Engineer: The target is a DUF7673 domain-containing protein: MPEDQLKNTLDELFQYQTERPAIRKAGIDALVRLVPVALRDTGQSGVVARFLLGLYNGPAHPFDLTELRRLDVGLFDDFIAVLRLDNTPEQEVHTYLPNGDAIWQELRGNWA

The starting antibody Fv, numbered sequentially along each chain, is: VH: EVKLHQSGAELVNPGASVKISCKAPGYSRNNQKREWVKQRPGHGLEWIGEIKAKKGETNYNEKFKDKATFTADTSSNTAYMQLSSLTSDDSAVYYCAKRRLRYWGQGTTVTVSS VL: DIELTQSPSSMYASLGERVTITCKASQDRPLTINWFQQKPGKSPKTLIYHTFFLEDGVPSRFSGSGSGQDYSLIISSLEFEDMGIYYCLQYGALPRTFGGGTKLELK

The predicted pose of the binder on its target:
């Protein structure tokens, strides 16, 4: 009985450690794809910008979940990859990018 | 794609003033800030400053603070730069730009006659 | 003011050659760098913004790198249309400032 509980705990920890590098890479790669979209002047730019601002400061930038319906499949998949990364946050979303402070400052200036 | 349209070339006398316009298309979603740049042969590119059209806030490069004055008309998506007390040093191509200098107008040549 | 020193001021390069243009800032500050190409009689064309991001419609042979005081524009394989003058710009400090330019000519 105690050995079964310990084994389950160790299996969950091992699985988390095994999956985390792939989740981190996919999430960072998705962020790199999303930022240029948010910095464009297109219809989807606003949706992506509000998503990125919401991850940065949710109380100041609430995100309307129904806007997800407006995304093409590739952008939607990128949102999911970022959410998997940020679901167990290791660091603030803007700090994954070397110029993150300047990027989010521009996003706030354009959309806040 | 966003294209900025500037007013045409100017030939002006020393001591006069000139006003350059910079219009963005009406459908552009982000027309809140316009920036201005001077280019002369041998002097490269110089940032003159910026205007935030909705708030009317300006930031001038100190070098141009007494030379340039920015205004904007948000209803027409047009920004203006007035250059005053013109001298031969003011003969240059002047550009407007937007989005942190990502999109540029075609340039306006100002020639100050001697 | 932040001074940007571009190197080289001019250069000759062969088709297919890897070209590196550098931009050195006078201060170690949180700067972002744009890179522009200018052809004779034309306005500047943005290649790179926020130091690393390729502008839409710019070929993937162009890339930007750097941090702190040292930044680079790289052309992985030079083409005919790449001739012109290249400028860096810092957008992290006021006033915004440009490098002195690099004239790139075909060998």
């Amino acid at each position: 009985m105690p050995e079964d509980q310990l084994k389950n705990t160790l299996d969950e920890l091992f699985q988390y450690q095994t999956e985390r590098p792939a989740i981190r890479k996919a999430g960072i790669d998705a962020l790199v794809r999303l930022v240029p979209v948010a910095l464009r002047d297109t219809g989807q730019s606003g949706v992506v910008a509000r998503f990125l601002l919401g991850l940065y400061n949710g109380p100041a930038h609430p995100f309307d979940l129904t806007e997800l319906r407006r995304l093409d499949v590739g952008l939607f998949d990128d949102f999911i990859a970022v959410l998997r990364l940020d679901n167990t946050p290791e660091q603030e979303v803007h700090t994954y990018l070397p110029n993150g402070d300047a990027i989010w400052q521009e996003l706030r200036g354009n959309w806040a | 794609e966003v294209k900025l349209h500037q007013s045409g070339a100017e030939l002006v006398n020393p001591g006069a003033s000139v006003k350059i316009s910079c219009k963005a298309p009406g459908y552009s979603r982000n027309n809140q800030k316009r920036e201005w740049v001077k280019q002369r042969p041998g002097h490269g590119l110089e940032w003159i400053g910026e205007i935030k059209a909705k708030k009317g806030e300006t930031n001038y490069n100190e070098k141009f603070k007494d030379k340039a004055t920015f205004t904007a008309d948000t209803s027409s998506n047009t920004a203006y730069m007035q250059l005053s007390s013109l001298t031969s040093d003011d003969s240059a191509v002047y550009y407007c730009a937007k989005r942190r200098l990502r999109y540029w107008g075609q340039g306006t040549t100002v020639t100050v006659s001697s | 003011d932040i001074e940007l020193t571009q190197s080289p001021s001019s250069m000759y390069a062969s088709l297919g050659e890897r070209v590196t243009i550098t931009c050195k800032a006078s201060q170690d500050r949180p700067l972002t760098i744009n890179w522009f190409q200018q052809k004779p009689g034309k306005s500047p064309k943005t290649l790179i913004y926020h130091t690393f991001f390729l502008e839409d419609g710019v070929p993937s042979r162009f890339s930007g790198s750097g941090s702190g005081q040292d930044y680079s524009l790289i052309i992985s394989s030079l083409e005919f249309e790449d001739m012109g003058i290249y400028y860096c710009l810092q957008y992290g400090a006021l006033p915004r400032t440009f490098g002195g330019g690099t004239k790139l000519e075909l060998k």

Analyst: All structures here are predicted, and every verdict on binding is computed from them, not measured.

Engineer: The first mutant has heavy-chain (HC) p.Asn30Gly and p.Lys52Arg. HC Asn30 grazes target Asn110, and HC Lys52 has no steady contact. Would they likely compromise the binder's hold?

Analyst: Unlikely; the hold would probably tighten, so this becomes the reference. HC Gly30 brushes target Asn110 and Trp111, while HC Arg52 hydrogen-bonds to target Asn110 and the Gly109 backbone. HC Asn31 gains a backbone-to-backbone bond with target Asn110, and HC Lys98 a salt bridge with target Asp41. Arginine's reach and glycine's flexibility may both help.

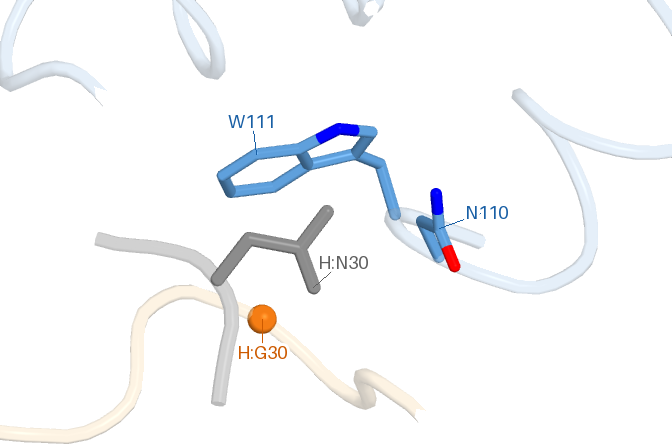
HC p.Asn30Gly near target Asn110 and Trp111, old binder overlaid on the new pose, with the old side chain gray, the new orange and the target blue. Dashes in these pictures mark polar contacts in a single prediction; only those that persist from model to model count as bonds in the text.

Engineer: HC Gly30 has those faint contacts, and HC Lys55 skims target Ala112. Which direction does binding move with HC p.Gly30Leu and p.Lys55Arg?

Analyst: Nowhere; predicted binding stays about flat, and the reference stands. HC Leu30 rests against target Asp41, Asn110 and Trp111, while HC Arg55 finds no partner. HC Gln32 loses a hydrogen bond to target Asp41, perhaps offsetting the added packing.

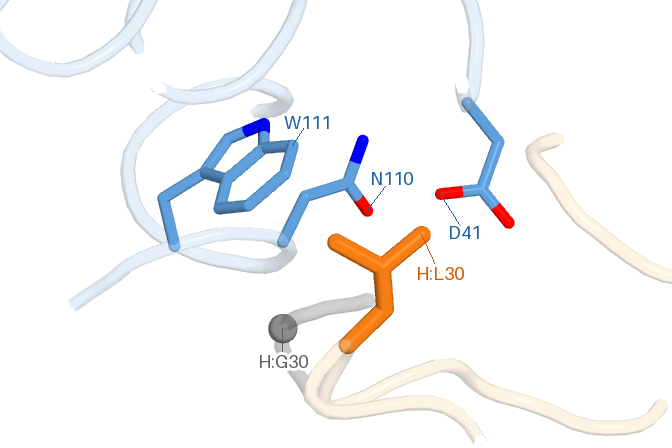
HC p.Gly30Leu with target Asp41, Asn110 and Trp111.

Engineer: In the light chain (LC), Thr51 hydrogen-bonds to target Asn99, and Asp56 forms a salt bridge with target Arg40. Say whether LC p.Thr51Ile with p.Asp56Tyr raises binding.

Analyst: It doesn't; it lowers predicted binding. LC Ile51 touches target Asn99 but has no hydroxyl to bond with, and uncharged LC Tyr56 only grazes target Arg40. Either lost polar pairing could be responsible.

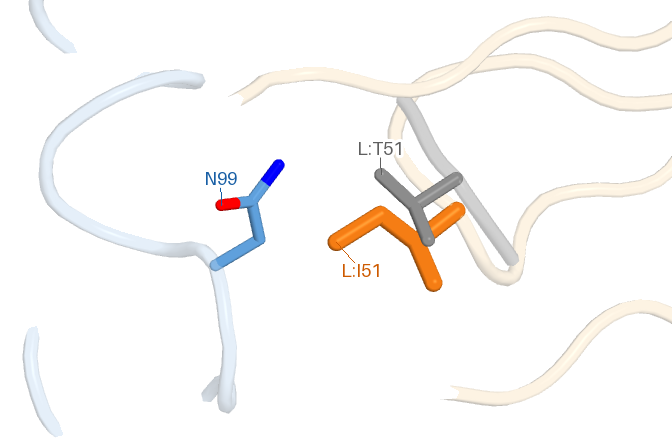
LC p.Thr51Ile with target Asn99.

Engineer: How would binding shift with HC p.Lys55Glu and LC p.Thr32Val? HC Lys55 skims target Ala112, and LC Thr32 lies against target Asn99.

Analyst: It would likely weaken sharply. One mutation reverses a charge and the other removes a hydroxyl, but the complex cannot be modelled reliably, so no contacts explain the drop.

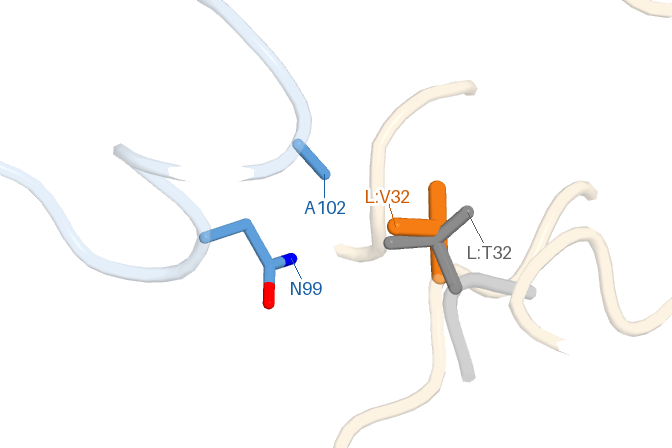
LC p.Thr32Val with target Asn99 and Ala102.

Engineer: LC Tyr49 brushes target Pro36 and Leu39, LC Thr51 bonds to target Asn99, and LC Phe53 covers target Val35, Pro36 and Ile103. Would LC p.Tyr49Gly, p.Thr51Ser and p.Phe53Leu compromise the hold?

Analyst: Yes, they would likely compromise it. LC Gly49 loses contact, LC Ser51 only skims target Asn99, and LC Leu53 keeps just target Ile103. Smaller side chains plausibly leave this hydrophobic helical patch less covered.

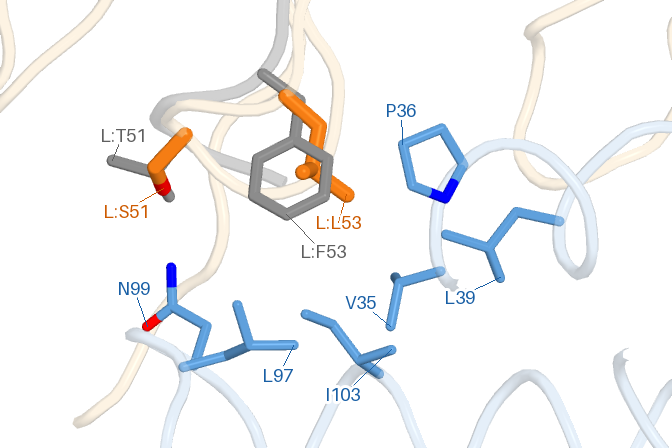
LC p.Phe53Leu and p.Thr51Ser with target Val35, Pro36, Leu39, Leu97, Asn99 and Ile103.

Engineer: HC Arg29 bonds to target Asp41's backbone and touches target Thr42, Gly43 and Trp111. HC Arg99 bonds to target Arg40's backbone and salt-bridges target Asp41. Which way does binding go with HC p.Arg29Pro and p.Arg99Gln?

Analyst: Upward in the prediction, giving a new reference. HC Pro29 sits against target Asp41, Thr42 and Trp111. HC Gln99 bonds to target Leu39's backbone and touches target Arg40. HC Ser28 and the HC Gly30 backbone now both hydrogen-bond to target Asp41. Proline may stiffen CDR-H1 around that acid, and glutamine may ease repulsion from target Arg40.

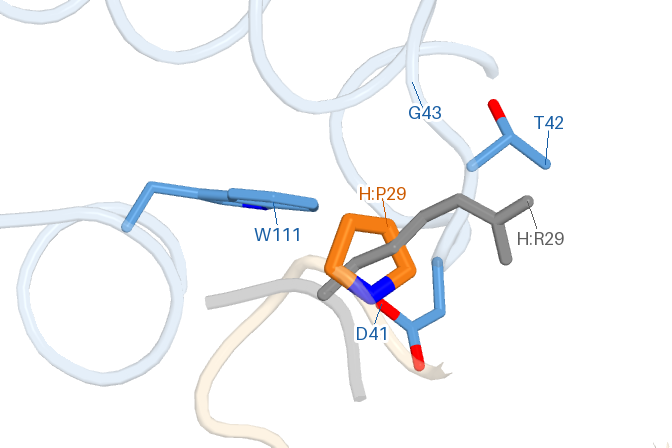
HC p.Arg29Pro with target Asp41, Thr42, Gly43 and Trp111.

Engineer: HC Gln32 lies against target Asp41 and Asn110, while LC Pro30 and Tyr91 have no steady contact. Do HC p.Gln32Ile, LC p.Pro30Lys and LC p.Tyr91His raise binding?

Analyst: They don't; predicted binding falls steeply. HC Ile32 keeps both contacts, LC Lys30 grazes target Asp101, and LC His91 stays off the target. HC Arg102 now sits near the like-charged target Arg40, but the contacts hardly explain so large a loss.

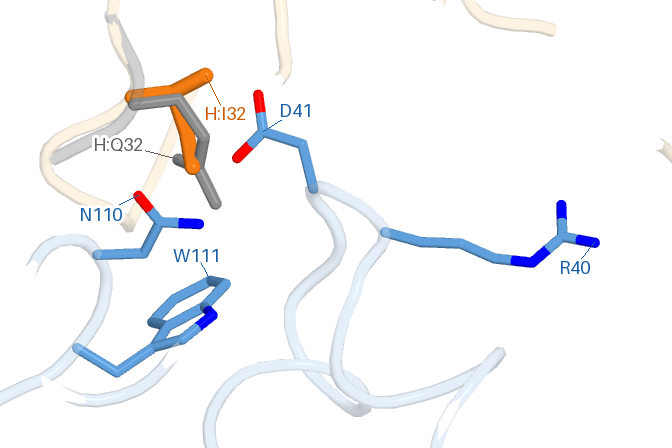
HC p.Gln32Ile with target Arg40, Asp41, Asn110 and Trp111.

Engineer: From the same reference, how would binding shift with only HC p.Gln32Ile and LC p.Pro30Lys?

Analyst: It would probably not shift, so neither is kept. HC Ile32 packs as before, and LC Lys30 has no steady contact. That implicates LC p.Tyr91His in the previous drop, at least in that combination. The tyrosine may support the binding loops from within the Fv.

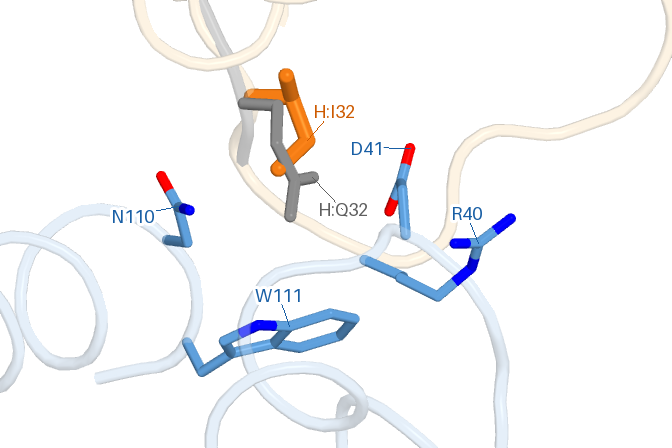
HC p.Gln32Ile with target Arg40, Asp41, Asn110 and Trp111.

Engineer: HC Gln32 touches target Asp41 and Asn110, HC Lys33 has no partner, and HC Arg100 salt-bridges target Glu106. Would HC p.Gln32Ile, p.Lys33Leu and p.Arg100Asn compromise the hold?

Analyst: Unlikely; the hold would probably tighten, and this becomes the reference. HC Ile32 keeps both contacts, HC Leu33 makes none, and HC Asn100 hydrogen-bonds to target Glu106. LC His50 and Phe53 both gain contact with target Leu39. Shedding two long, positive side chains may let the Fv seat better, though no single mutation can be credited.

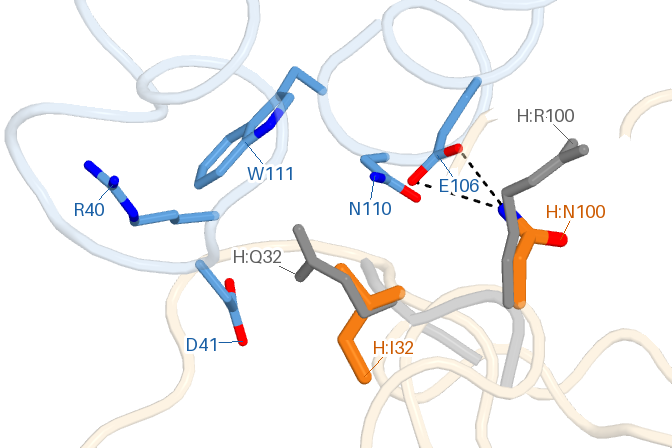
HC p.Gln32Ile and p.Arg100Asn with target Arg40, Asp41, Glu106, Asn110 and Trp111.

Engineer: HC Lys98 salt-bridges target Asp41, HC Asn100 bonds to target Glu106, and LC Tyr49 brushes target Pro36 and Leu39. Where does binding move with HC p.Lys98Ser, HC p.Asn100Ser and LC p.Tyr49His?

Analyst: Nowhere much in the prediction; the reference stays. HC Ser98 loses contact, HC Ser100 keeps the hydrogen bond, and LC His49 grazes target Pro36. HC Gln99 switches to target Asp41's backbone, which may help compensate for the salt bridge.

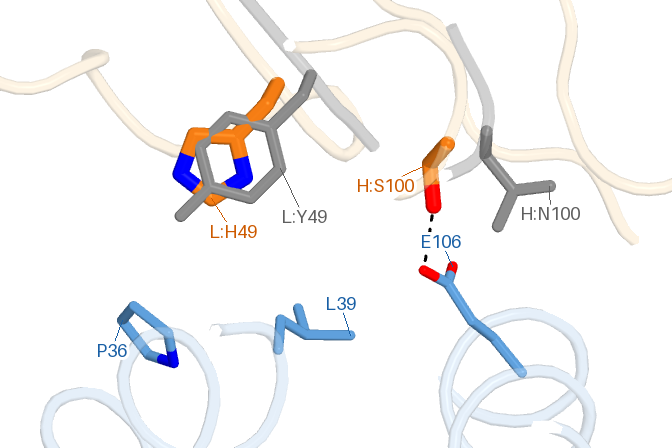
HC p.Asn100Ser and LC p.Tyr49His with target Pro36, Leu39 and Glu106.

Engineer: HC Tyr27 skims target Asp41, and HC Gly30 bonds to it through the backbone. Say whether HC p.Tyr27Met with p.Gly30Leu raises binding.

Analyst: It doesn't; modelled binding drops. Neither new residue holds a contact, and HC Ser28 loses its bond to target Asp41. Leucine was tolerated earlier, so either the loop containing HC Pro29 accommodates it less well or the tyrosine matters to loop shape.

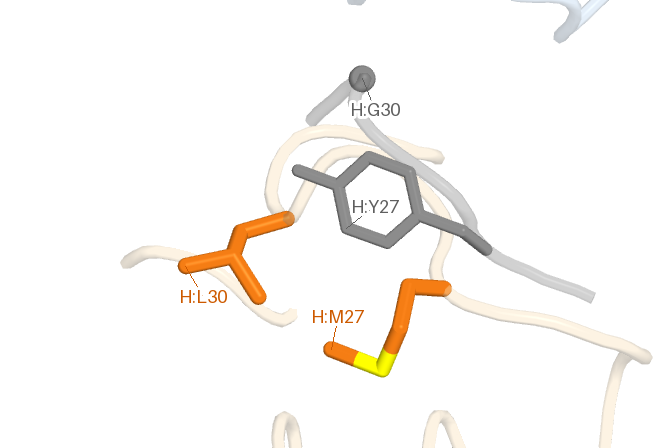
HC p.Gly30Leu and p.Tyr27Met, old binder overlaid on the new pose, with no target residue close enough to draw.

Engineer: HC Asn31 pairs backbones with target Asn110. LC His50 touches target Leu39, Ala102 and Ile103 and bonds to target Glu106. How would binding shift with HC p.Asn31Val and LC p.His50Tyr?

Analyst: It would likely weaken greatly. HC Val31 keeps the pairing, and LC Tyr50 keeps histidine's contacts while adding bonds to target Asn99 and Ala102. However, HC Gly30 loses its bond to target Asp41, and HC Ile32 leaves target Asn110. Branched valine may strain the loop, or the larger ring may displace it.

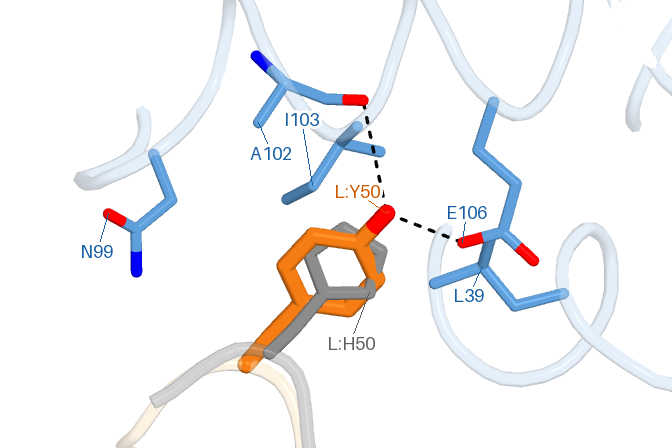
LC p.His50Tyr with target Leu39, Asn99, Ala102, Ile103 and Glu106.

Engineer: HC Gly30 bonds to target Asp41, and HC Gln99 to target Leu39's backbone. Would HC p.Gly30Phe and p.Gln99Tyr compromise the hold?

Analyst: Yes, likely severely. HC Phe30 meets target Asp41, Gly46 and Trp111, and HC Tyr99 touches target Arg40 and bonds to target Asp41. Both original hydrogen bonds go, and HC Pro29 and Ile32 lose some packing. Two added rings may crowd this target loop.

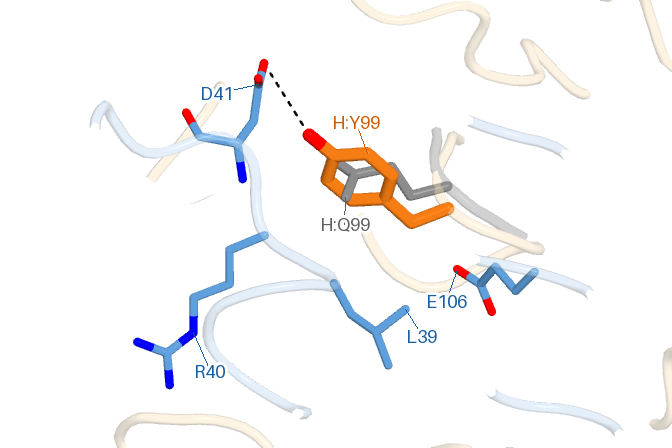
HC p.Gln99Tyr with target Leu39, Arg40, Asp41 and Glu106.

Engineer: With HC Gly30 bonded to target Asp41 and LC Tyr49 brushing target Pro36 and Leu39, which direction does binding move with HC p.Gly30Ala and LC p.Tyr49Met?

Analyst: Downward, by prediction. HC Ala30 keeps the bond and touches target Asn110 and Trp111, while LC Met49 loses contact. HC Lys98's salt bridge and HC Asn100's hydrogen bond disappear, suggesting a shifted fit that either mutation could cause.

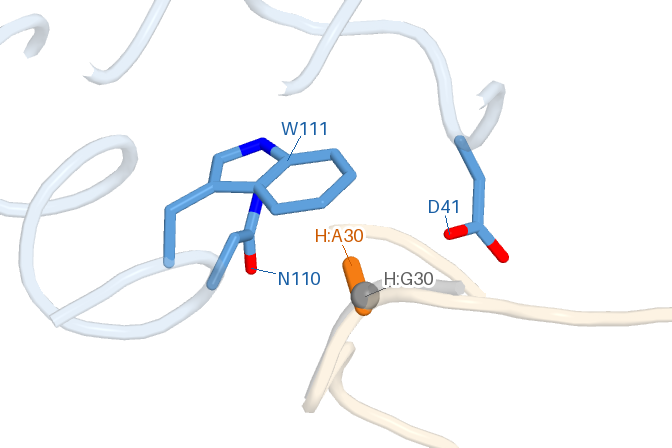
HC p.Gly30Ala with target Asp41, Asn110 and Trp111.

Engineer: HC Ser28 bonds to target Asp41, and HC Asn31 pairs backbones with target Asn110. Do HC p.Ser28Asp and p.Asn31Gly raise binding?

Analyst: They don't; computed binding is far lower. Both positions lose contact, as do HC Gly30 and Ile32. The new aspartate probably repels target Asp41, and glycine may loosen the loop.

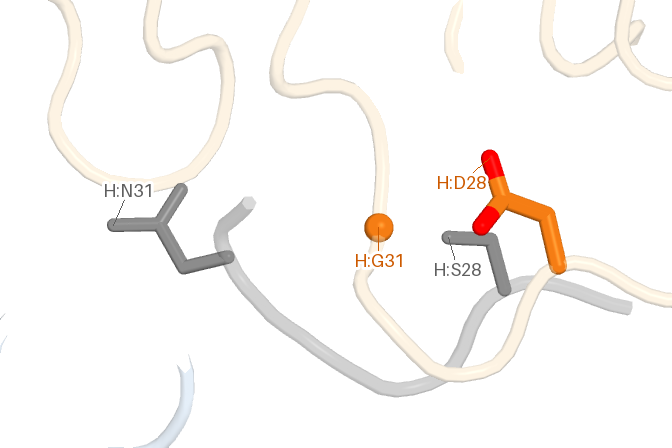
HC p.Asn31Gly and p.Ser28Asp, old binder overlaid on the new pose, with no target residue in drawing range.

Engineer: HC Asn31 has that same pairing, LC Leu31 has no steady contact, and LC Tyr49 brushes target Pro36 and Leu39. How would binding shift with HC p.Asn31Phe, LC p.Leu31Gly and LC p.Tyr49Phe?

Analyst: It would likely weaken a great deal. LC Phe49 packs more closely on both residues, and LC Gly31 makes no contact. HC Phe31 loses the pairing, and HC Ser28, Pro29 and Gly30 all release target Asp41. A displaced CDR-H1 seems to outweigh the added packing.

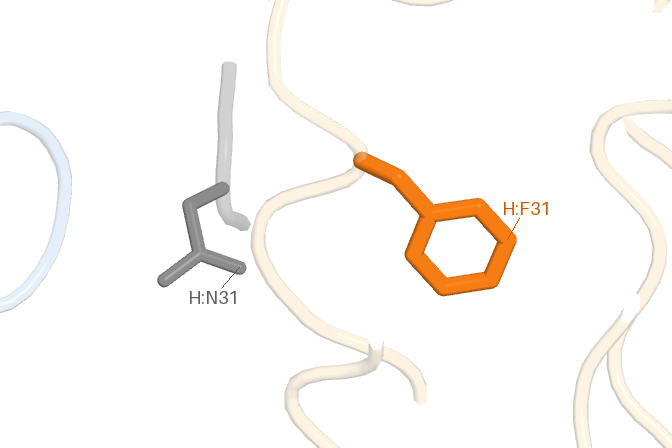
HC p.Asn31Phe, old binder overlaid on the new pose, with no target residue near enough to show.

Engineer: Which design is best overall?

Analyst: The current reference, predicted to bind far better than the start, with a confidently modelled interface. It carries HC p.Arg29Pro, p.Asn30Gly, p.Gln32Ile, p.Lys33Leu, p.Lys52Arg, p.Arg99Gln and p.Arg100Asn.

Its sequence is: VH: EVKLHQSGAELVNPGASVKISCKAPGYSPGNILREWVKQRPGHGLEWIGEIRAKKGETNYNEKFKDKATFTADTSSNTAYMQLSSLTSDDSAVYYCAKQNLRYWGQGTTVTVSS VL: DIELTQSPSSMYASLGERVTITCKASQDRPLTINWFQQKPGKSPKTLIYHTFFLEDGVPSRFSGSGSGQDYSLIISSLEFEDMGIYYCLQYGALPRTFGGGTKLELK

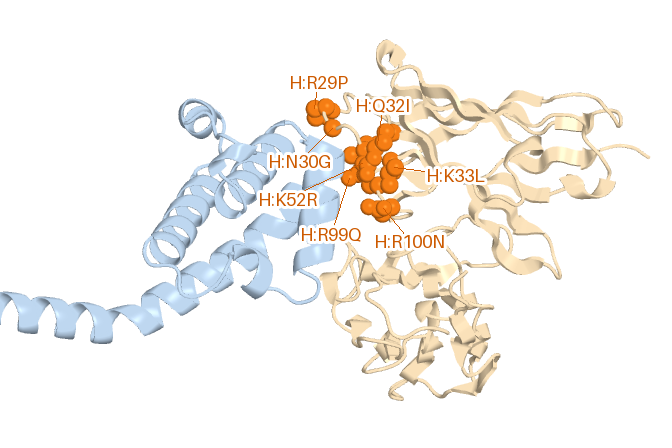
The final complex, target pale blue and binder pale orange, with side chains that differ from the start as orange spheres.

Engineer: What does this target want from a binder?

Analyst: The predictions favor a compact CDR-H1 spanning target Asp41 and Asn110: a hydroxyl at HC 28, proline at HC 29, glycine at HC 30 and asparagine at HC 31, with HC Arg52 reaching target Gly109 and Asn110. Neutral polar side chains suit HC 99 and 100, which bond to target Leu39's backbone and Glu106. HC Lys98 pairs with target Asp41 but appears replaceable.

They also favor keeping LC His50 and Phe53 over the hydrophobic patch around target Leu39 and Ile103, LC Thr51's small polar side chain, LC Asp56 opposite target Arg40, and LC Tyr91 despite its lack of contact. They argue against an acid beside target Asp41, rings at HC 30 or 99, and replacing HC Asn31, though each was tested only alongside other mutations. Extra contacts seem to offer little when CDR-H1 loses its hydrogen bonds.